User: I have a nanobody design against a WGR domain-containing protein from Cyanophyceae. Residues are numbered sequentially along each chain.
Target: MGRIAYQFKLWKSAEWRRGERVYWCEVKQDLFGSWVVLRHWRGVKSGKWGMKETVCESYADAETLFEVVAKRREKRNYVRVEG
Starting design: QVQLQESGGGLVQAGGSLRLSCAASGTSFRAIIDGWYRQAPGKQREWVAGIDKDGNLSYADFVKGRFTISRDNAKNTVFLQMNSLKPEDTAVYYCNRRRLRNPTGPDPWGKGTQVTVSS

Backbone model:
């Protein structure tokens, strides 16, 4: 059990889709308590995927990055299906 | 509770090879992605490679075909074969198991294994 105060109410995620492409973004804290933004994408039929983890200095920075991701997905004609 | 333990690190000359192992024990969950990360002193950790639940592989760009991730489900073990090692690959290597959409806690990580590549 860690000594980190996890703020689970602030953790959030969303999923977007465009055809066979799936994009996921999550804001949470890691094992050390740092705020991270996890991005994960894949092609459902191809099985090709990638990910990116960004460690942020604060929740505010992580939330800002999450909103940038969300706006970019919408500009690229993804439809938010969860989150 | 799942516990992860890396092994196989050590000191190797540039151009050499190492094979890292990540054994899981205890009550485990099915991860979406089994992954390898590394962290050099003074740097943020970075993702190296992953294998998803369907067996699809993905690698960071800096790997450039030098590393291969694999998994033996019967032994509950994930491997990282590292070839053509360079001094910049010197780092502590960690494995983890990720569940996307898990609001109940951080993903489990191993304690790490040191890889040192001399010139």
């Amino acid at each position: 059990m860690g000594r980190i105060a996890y703020q689970f109410k602030l953790w959030k995620s969303a999923e977007w889709r465009r055809g066979e492409r799936v994009y996921w973004c999550e804001v949470k804290q890691d094992l050390f308590g740092s705020w991270v933004v996890l991005r994960h994408w894949r092609g459902v039929k191809s099985g090709k995927w990638g990910m990116k983890e960004t460690v942020c200095e604060s929740y505010a920075d992580a939330e800002t990055l999450f909103e940038v991701v969300a706006k970019r997905r919408e500009k690229r004609n993804y439809v938010r299906v969860e989150g | 509770q799942v516990q992860l333990q890396e092994s196989g690190g050590g000191l190797v000359q540039a151009g050499g090879s190492l094979r890292l192992s990540c054994a899981a024990s205890g009550t485990s969950f099915r991860a979406i992605i089994d992954g390898w990360y590394r962290q050099a002193p003074g740097k943020q950790r970075e993702w190296v490679a992953g294998i998803d639940k369907d067996g699809n592989l993905s690698y960071a760009d800096f790997v450039k075909g030098r590393f291969t991730i694999s998994r033996d489900n019967a032994k509950n073990t994930v491997f990282l074969q590292m070839n053509s090692l360079k001094p910049e690959d010197t780092a502590v290597y960690y494995c983890n198991r990720r569940r996307l959409r898990n609001p109940t806690g951080p993903d489990p990580w191993g304690k790490g294994t040191q890889v040192t590549v001399s010139s």
How does this design sit on the target?

Advisor: Every structure and binding outcome here is computed, not measured, so treat each as a plausible prediction. In the model, the binder's CDR1 residue I33 packs on the target's H40 and W49. CDR2 gathers around the same tryptophan: D52 and S58 pack on W49, S58's side chain H-bonds to W49's backbone, and N56 makes a backbone H-bond to W49 and packs on G47. Framework W47 adds W49 and M51, while framework R45 forms salt bridges with the target's D30 and E53. In CDR3, R98 pairs with E53 and packs on L38, though it sits near the like-charged K28. L100 covers W24, L38 and H40, R101 pairs with E15 and E82, P106 packs on Y6, D30 and L31, and D107 pairs with K28. This design is the first parent.

User: Is the I33Y, L57T, S58Y, L100R variant an improvement over the parent for binding the target?

Advisor: No, it's predicted to be a large step backward, so the parent stays. In the parent, I33 and L100 are greasy contacts, S58 is a small polar one on W49, and L57, in CDR2, only grazes W49. The model can't place the variant reliably, so no new contacts can be read. One likely factor is L100R, which puts a charge where leucine packs on W24, L38 and H40, but four edits came together and none can be singled out.

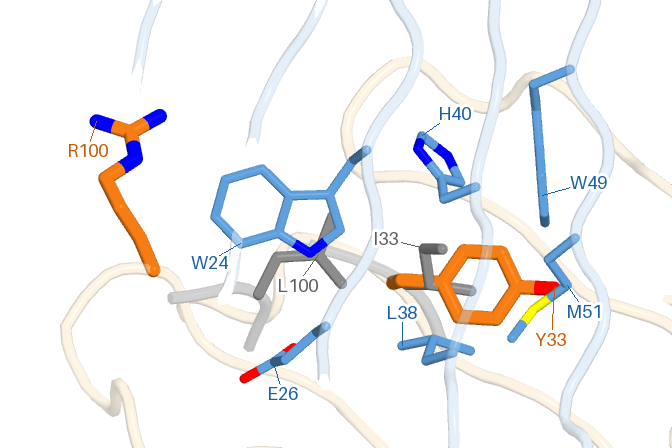
I33Y and L100R laid onto the parent's pose, old side chains in gray and new ones in orange, with the target's W24, E26, L38, H40, W49 and M51 in blue. In every panel, a dashed line is a polar contact in that particular model; the text counts only contacts that most of the models share.

User: What happens to binding of the target when the binder carries L57M, S58H, R101S and P103D?

Advisor: Binding probably deteriorates, and by a lot; the parent is unchanged. Before the edits, S58 holds W49, R101 pairs with the target's E15 and E82 and packs on W24, and P103, in CDR3, lies loosely by F8 and W11. Afterwards the binder has no dependable placement. R101S removes the positive charge that answers those two glutamates, which may contribute, though the other edits could matter as much.

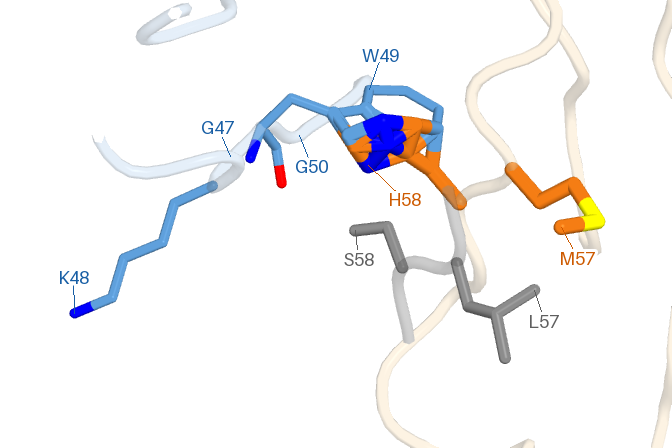
L57M and S58H beside the target's G47, K48, W49 and G50.

User: Any binding penalty from R101M with P103R?

Advisor: None, and no bonus either, by prediction: it's about level, and the parent stays. M101 gives up the salt bridges to the target's E15 and E82, but packs on S13, W24 and E82 and makes a backbone H-bond to E26. R103's side chain H-bonds to W11's backbone, and D52 gains a salt bridge with the target's R42. The lost charge pairs and the new contacts may roughly cancel.

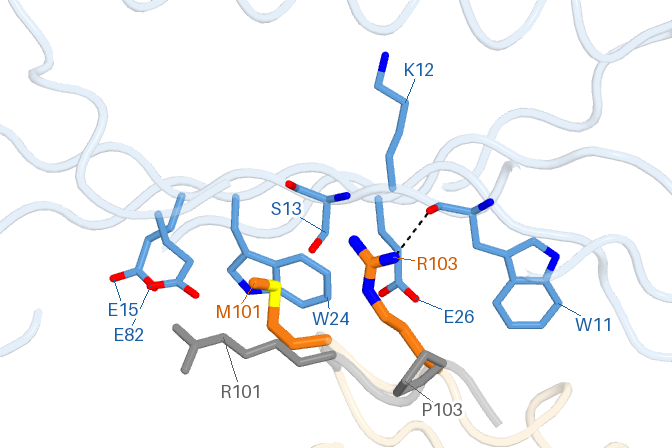
R101M and P103R beside the target's W11, K12, S13, E15, W24, E26 and E82.

User: Is the L57P, R101M, P103R, G105K variant an improvement over the parent?

Advisor: Yes, a predicted improvement, and it becomes the new parent. M101 again packs on the target's S13, W24 and E82, now with A14, and keeps the backbone H-bond to E26. R103's side chain H-bonds to S13, both backbone and side chain. P106 moves from D30 and L31 to F8 while staying on Y6, and framework Y94 picks up L31, but L100 loses H40. P57 and K105 only graze the target. R101M and P103R were level as a pair, so the gain appears to need L57P, G105K or both; the contacts don't say which.

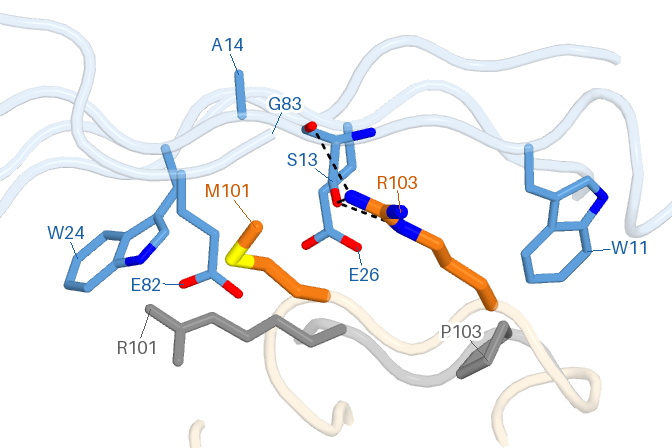
R101M and P103R, from the four-edit variant, beside the target's W11, S13, A14, W24, E26, E82 and G83.

User: What happens to binding when this parent takes D52E and R98K?

Advisor: Binding probably deteriorates sharply, so the parent stays. D52 packs on the target's W49, while R98 pairs with E53 and packs on L38. Both edits keep the charge, yet the model finds no trustworthy placement. Matching charge may not be enough here, since both side chains change size and shape. The pair doesn't show which edit hurts.

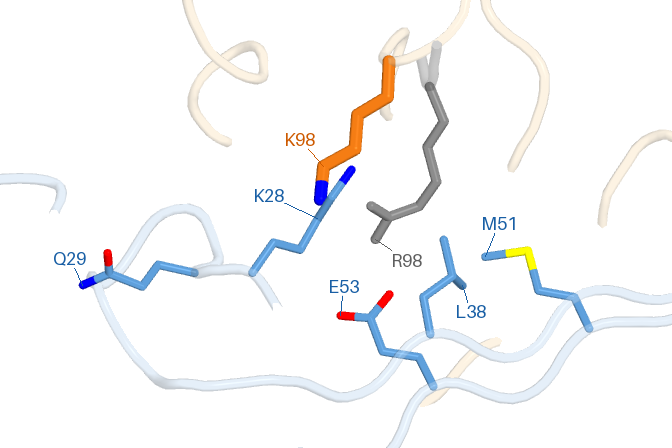
R98K laid onto the parent's pose, beside the target's K28, Q29, L38, M51 and E53.

User: Any binding penalty from N56S and T104L?

Advisor: Yes, a large predicted penalty; the parent is kept. In CDR2, N56 packs on the target's G47 and H-bonds to its backbone through the side chain. S56 loses both, probably because serine is shorter, and keeps only the backbone H-bond to W49. In CDR3, L104 still just brushes F8 and W11. Contacts also disappear elsewhere: Q44 with V55, Y94 with L31, and M101 with A14. The two edits aren't separated.

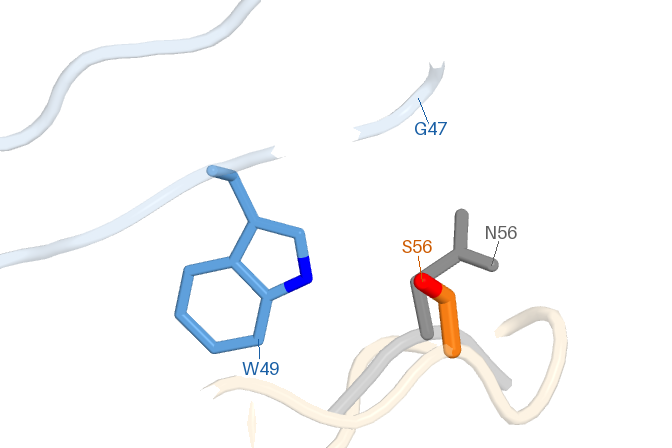
N56S beside the target's G47 and W49.

User: Is the P106A, D107E variant an improvement over the parent?

Advisor: No, it's a predicted step backward, and the parent stays. At the end of CDR3, P106 packs on the target's Y6 and F8; A106 keeps only Y6, as might be expected of a smaller side chain. E107 preserves the salt bridge with K28, and L100 regains H40. The lost F8 contact fits the result, but a cost from D107E can't be excluded.

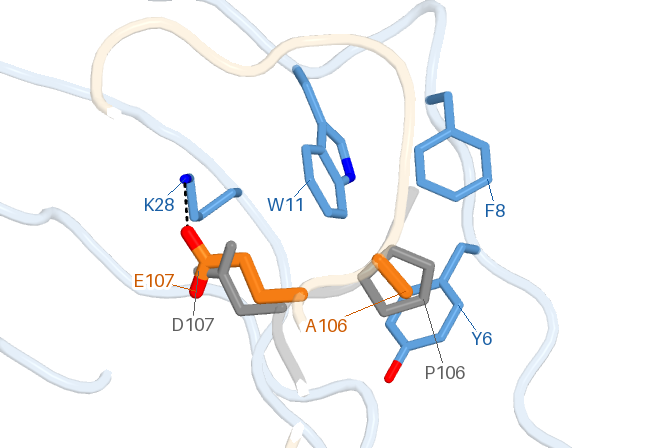
P106A and D107E beside the target's Y6, F8, W11 and K28.

User: What happens to binding with P57D and N102D?

Advisor: Binding probably improves, and this variant becomes the parent. The contacts don't explain it: D57 still only skims the target's W49, and D102 sits loosely by W11 and E26. Some contacts even go, including Q44 with V55, N56's side-chain H-bond to G47, and L100 with W24. A possible reason is that two added negative charges suit a target rich in lysine and arginine. Neither edit is tested alone.

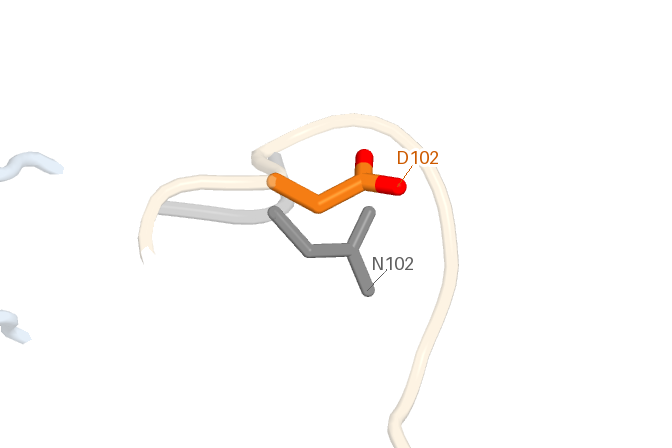
N102D in CDR3, with no target residue close enough to be drawn.

User: Any binding penalty from N56L and K105P?

Advisor: Yes, a heavy one is predicted, so the parent remains. Locally little looks wrong: L56 packs on the target's G47 and keeps the backbone H-bond to W49, P105 packs on F8, R103's side chain reaches F8's backbone, and R99 makes a backbone H-bond to K28. But R45 loses its salt bridge with E53 and its packing on D30, and Y94 leaves L31. The lost charge pair may be part of the cost; neither edit can be blamed alone.

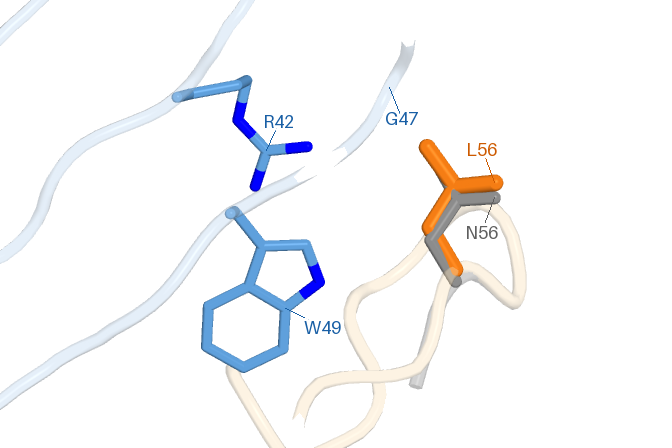
N56L beside the target's R42, G47 and W49.

User: Is the D52E, S58G, R98A, K105T variant an improvement?

Advisor: No, it's predicted to be a large step backward, and the parent stands. In the parent, D52 pairs with the target's R42 and packs on W49, S58 H-bonds to W49's backbone, and R98 pairs with E53. K105 has only loose contact with F8 and W11. The variant's pose is too uncertain to read. R98A removes a charge and S58G removes a polar side chain, so lost polar contacts are a plausible cause, shared among four edits.

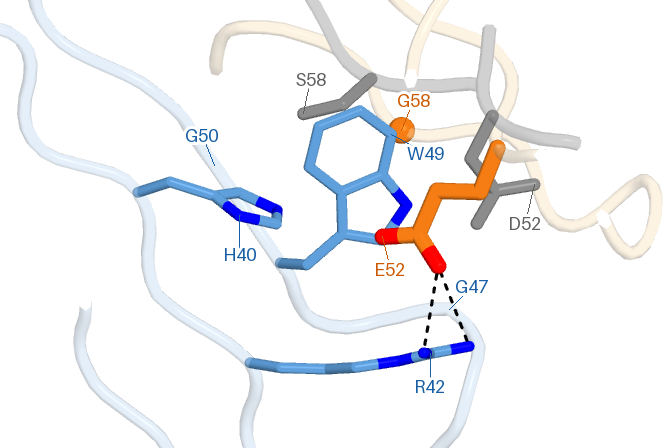
D52E and S58G beside the target's H40, R42, G47, W49 and G50.

User: What happens to binding with R98K and T104Q?

Advisor: Binding probably deteriorates, though less than in the earlier variant pairing R98K with D52E. The parent stays. The contacts don't account for this: K98 keeps R98's packing on the target's L38, its salt bridge with E53 and its closeness to K28, and Q104 grazes F8 just as T104 did. Y37 even gains an H-bond to E53, R45 packs on L31, and R99 makes a backbone H-bond to K28. The listed loss is Q44's side-chain H-bond to V55's backbone.

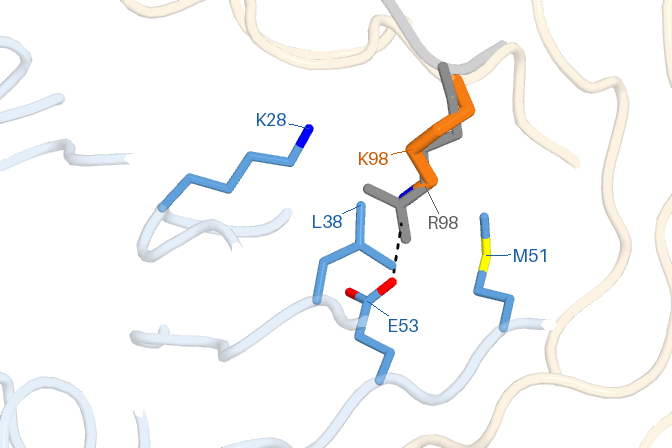
R98K, from the variant with T104Q, beside the target's K28, L38, M51 and E53.

User: Any binding penalty from D34E and N56I?

Advisor: None; a bonus is predicted, and this variant becomes the parent. I56 keeps the backbone H-bond to the target's W49 and now packs on it, and a greasy side chain plausibly suits that tryptophan. E34, in CDR1, has no steady target contact, as D34 had none. Nearby, Y37 H-bonds to E53 and D52 to W49, though D52 gives up its salt bridge with R42. R98 switches its salt bridge from E53 to E26, and M101 leaves A14. D34E could still contribute.

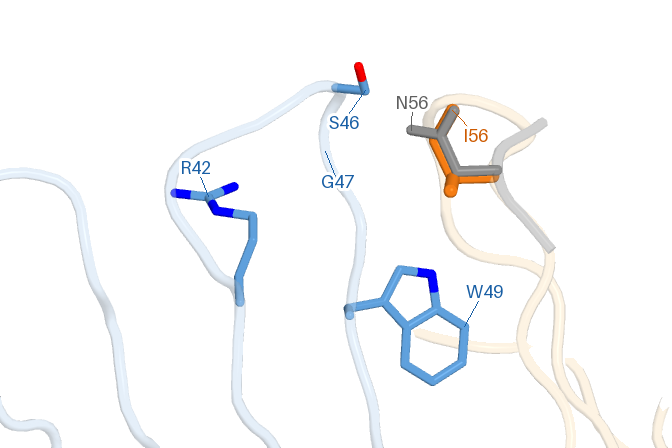
N56I beside the target's R42, S46, G47 and W49.

User: Is the I32L, G50A variant an improvement over the parent?

Advisor: No, a large step backward is predicted; the parent is retained. L32, in CDR1, grazes the target's H40 just as I32 did. In CDR2, A50 packs on W49, where G50 barely met it, but framework W47 loses its own packing there. The added methyl may crowd W47 off the tryptophan, though I32L isn't ruled out.

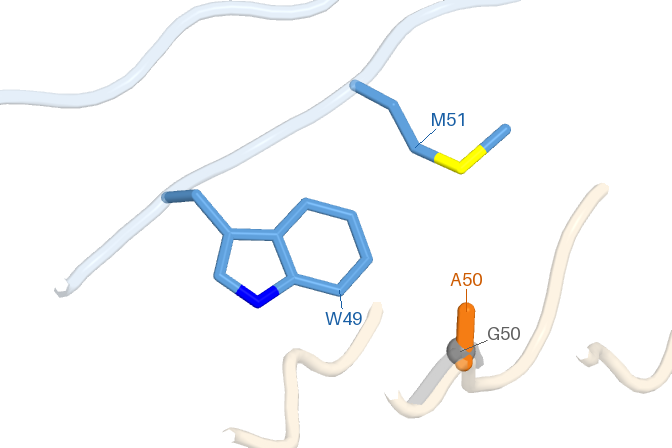
G50A beside the target's W49 and M51.

User: What happens to binding with S58W and P106Y?

Advisor: Binding probably deteriorates severely, and the parent stays. S58 packs on the target's W49 and H-bonds to its backbone, while P106 packs on Y6 and F8. With both replaced by large aromatics, the predicted placement becomes unreliable. Bulk is a reasonable suspect, since both sites hold compact side chains in the parent, but the edits aren't separated.

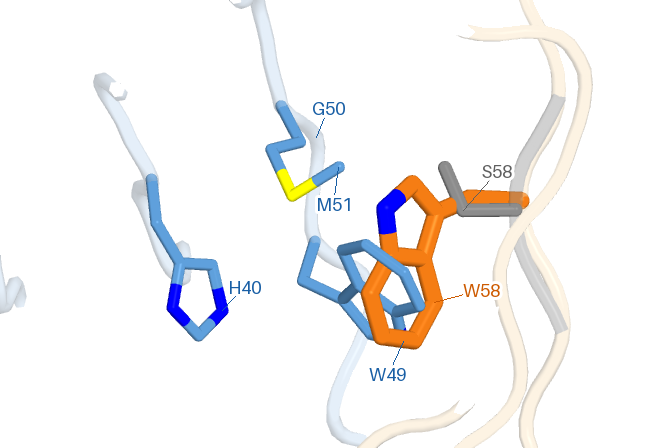
S58W laid onto the parent's pose, beside the target's H40, W49, G50 and M51.

User: Any binding penalty from M101R and R103P?

Advisor: Yes, a penalty is predicted, so the parent stays. M101 packs on the target's W11, K12, S13, E26 and K28; R101 trades all of that for a salt bridge with E15. R103's side chain H-bonds to the backbones of F8, K9 and W11, whereas P103 merely grazes W11. Proline's side chain can't H-bond, which probably costs something. R45 gains L31, and the shares of the two edits are unknown.

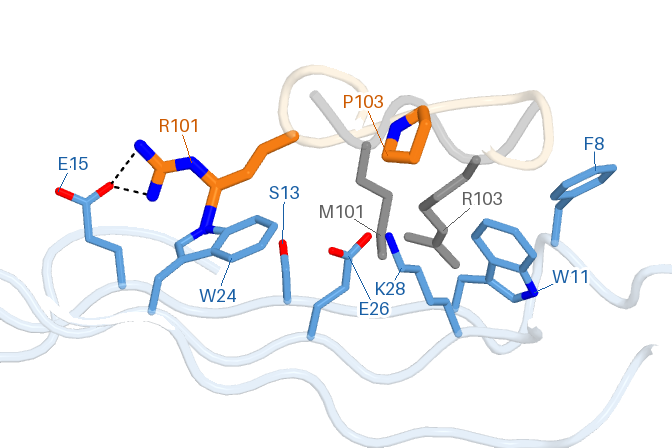
M101R and R103P beside the target's F8, W11, S13, E15, W24, E26 and K28.

User: Is the I32L, R103I variant an improvement?

Advisor: No, it's a predicted step backward; the parent holds. I103 packs on the target's W11 and K12 but loses R103's H-bonds to F8, K9 and W11, as a nonpolar side chain must. L32 changes nothing visible at H40. M101 swaps W11 and K12 for A14 and W24, D52 regains its salt bridge with R42, and Y37 loses its H-bond to E53. The missing H-bonds fit the decline, without isolating R103I.

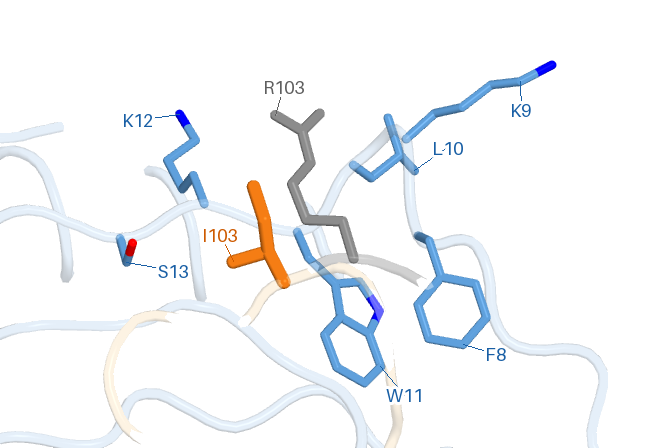
R103I beside the target's F8, K9, L10, W11, K12 and S13.

User: What happens to binding with I33F, I56A, S58A and P106F?

Advisor: Binding probably deteriorates by a wide margin, and the parent stays. F106 actually packs on more of the target: Y6, F8, W11, Q29, D30 and L31. Around W49 the picture is thinner. A56 only skims it, A58 packs there without the side-chain H-bond, and D52's H-bond to it is gone. F33 trades H40 for M51. Y37 also moves from E53 to M51, while D52 pairs with R42 and R98 with E53. The weakened hold on W49 may outweigh the gains, but four edits share the result.

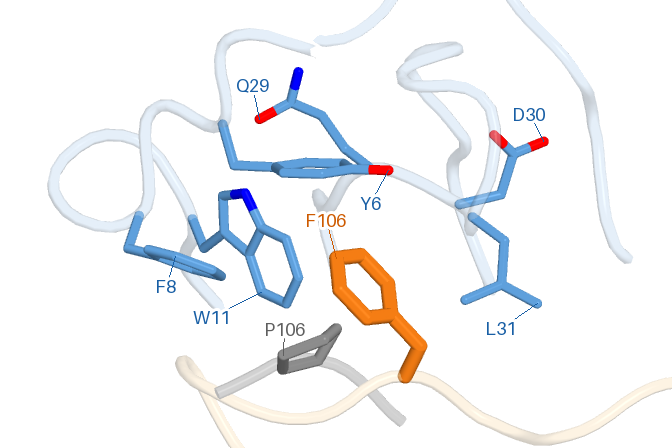
P106F beside the target's Y6, F8, W11, Q29, D30 and L31.

User: Any binding penalty from S58F and R103E?

Advisor: Yes, a large one is predicted, and the parent is kept. S58 holds W49 by packing and a side-chain H-bond, and R103 H-bonds to the backbones of the target's F8, K9 and W11. The variant yields no pose worth interpreting. Phenylalanine can't replace serine's H-bond and glutamate reverses arginine's charge, so either could hurt.

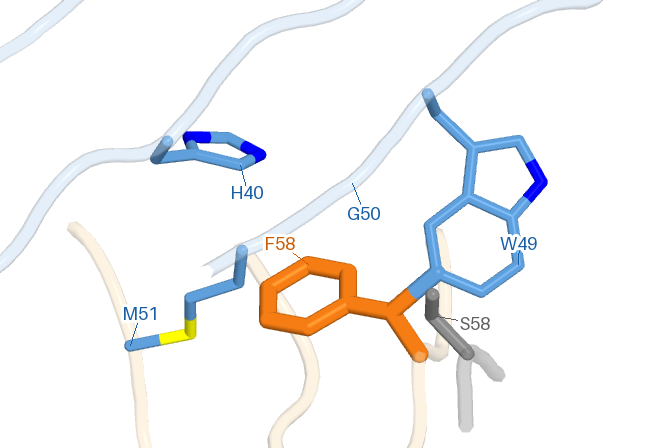
S58F beside the target's H40, W49, G50 and M51.

User: Which design is best overall, and how does it differ from the start?

Advisor: The best is the parent that gained D34E and N56I. Against the starting design it carries D34E, N56I, L57D, R101M, N102D, P103R and G105K, and its predicted binding is far better.
Final design: QVQLQESGGGLVQAGGSLRLSCAASGTSFRAIIEGWYRQAPGKQREWVAGIDKDGIDSYADFVKGRFTISRDNAKNTVFLQMNSLKPEDTAVYYCNRRRLMDRTKPDPWGKGTQVTVSS

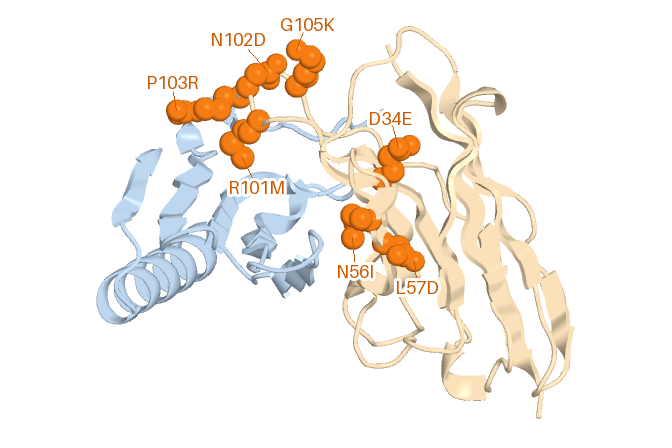
The whole final complex, target in pale blue and binder in pale orange, with the side chains that differ from the start as orange spheres.

User: What does this target want from a binder?

Advisor: The predictions favor a close fit around the target's W49. Keep I33, since the variants with Y33 or F33 fall far behind. Keep S58, small and able to H-bond: Y, H, G, W, A and F all appear in much weaker variants, though never alone. At 56, isoleucine looks best; serine, leucine and alanine all come with large losses, so greasiness alone isn't the rule. Keep G50 and D52 too, as A50 and E52 appear only in variants that fall far behind.

On the charged side, R45 answers D30 and E53, and D107 answers K28. Arginine at 98 is favored over lysine or alanine, though the contacts don't fully show why.

In CDR3, M101 offers broad packing and R103 reaches backbone on the F8 to W11 stretch. Replacing R103 with proline, isoleucine or glutamate accompanies losses each time. P106 should stay compact, since alanine, tyrosine and phenylalanine all go with weaker predictions, even when phenylalanine adds contacts. Aspartates at 57 and 102 and lysine at 105 arrive with gains, but their contacts are slight and their separate effects unknown.

What to avoid, then, is bulk at 58 and 106, loss of R103's H-bonds, and judging an edit by contacts alone. Most edits were tested in groups, so these are leanings, not proofs.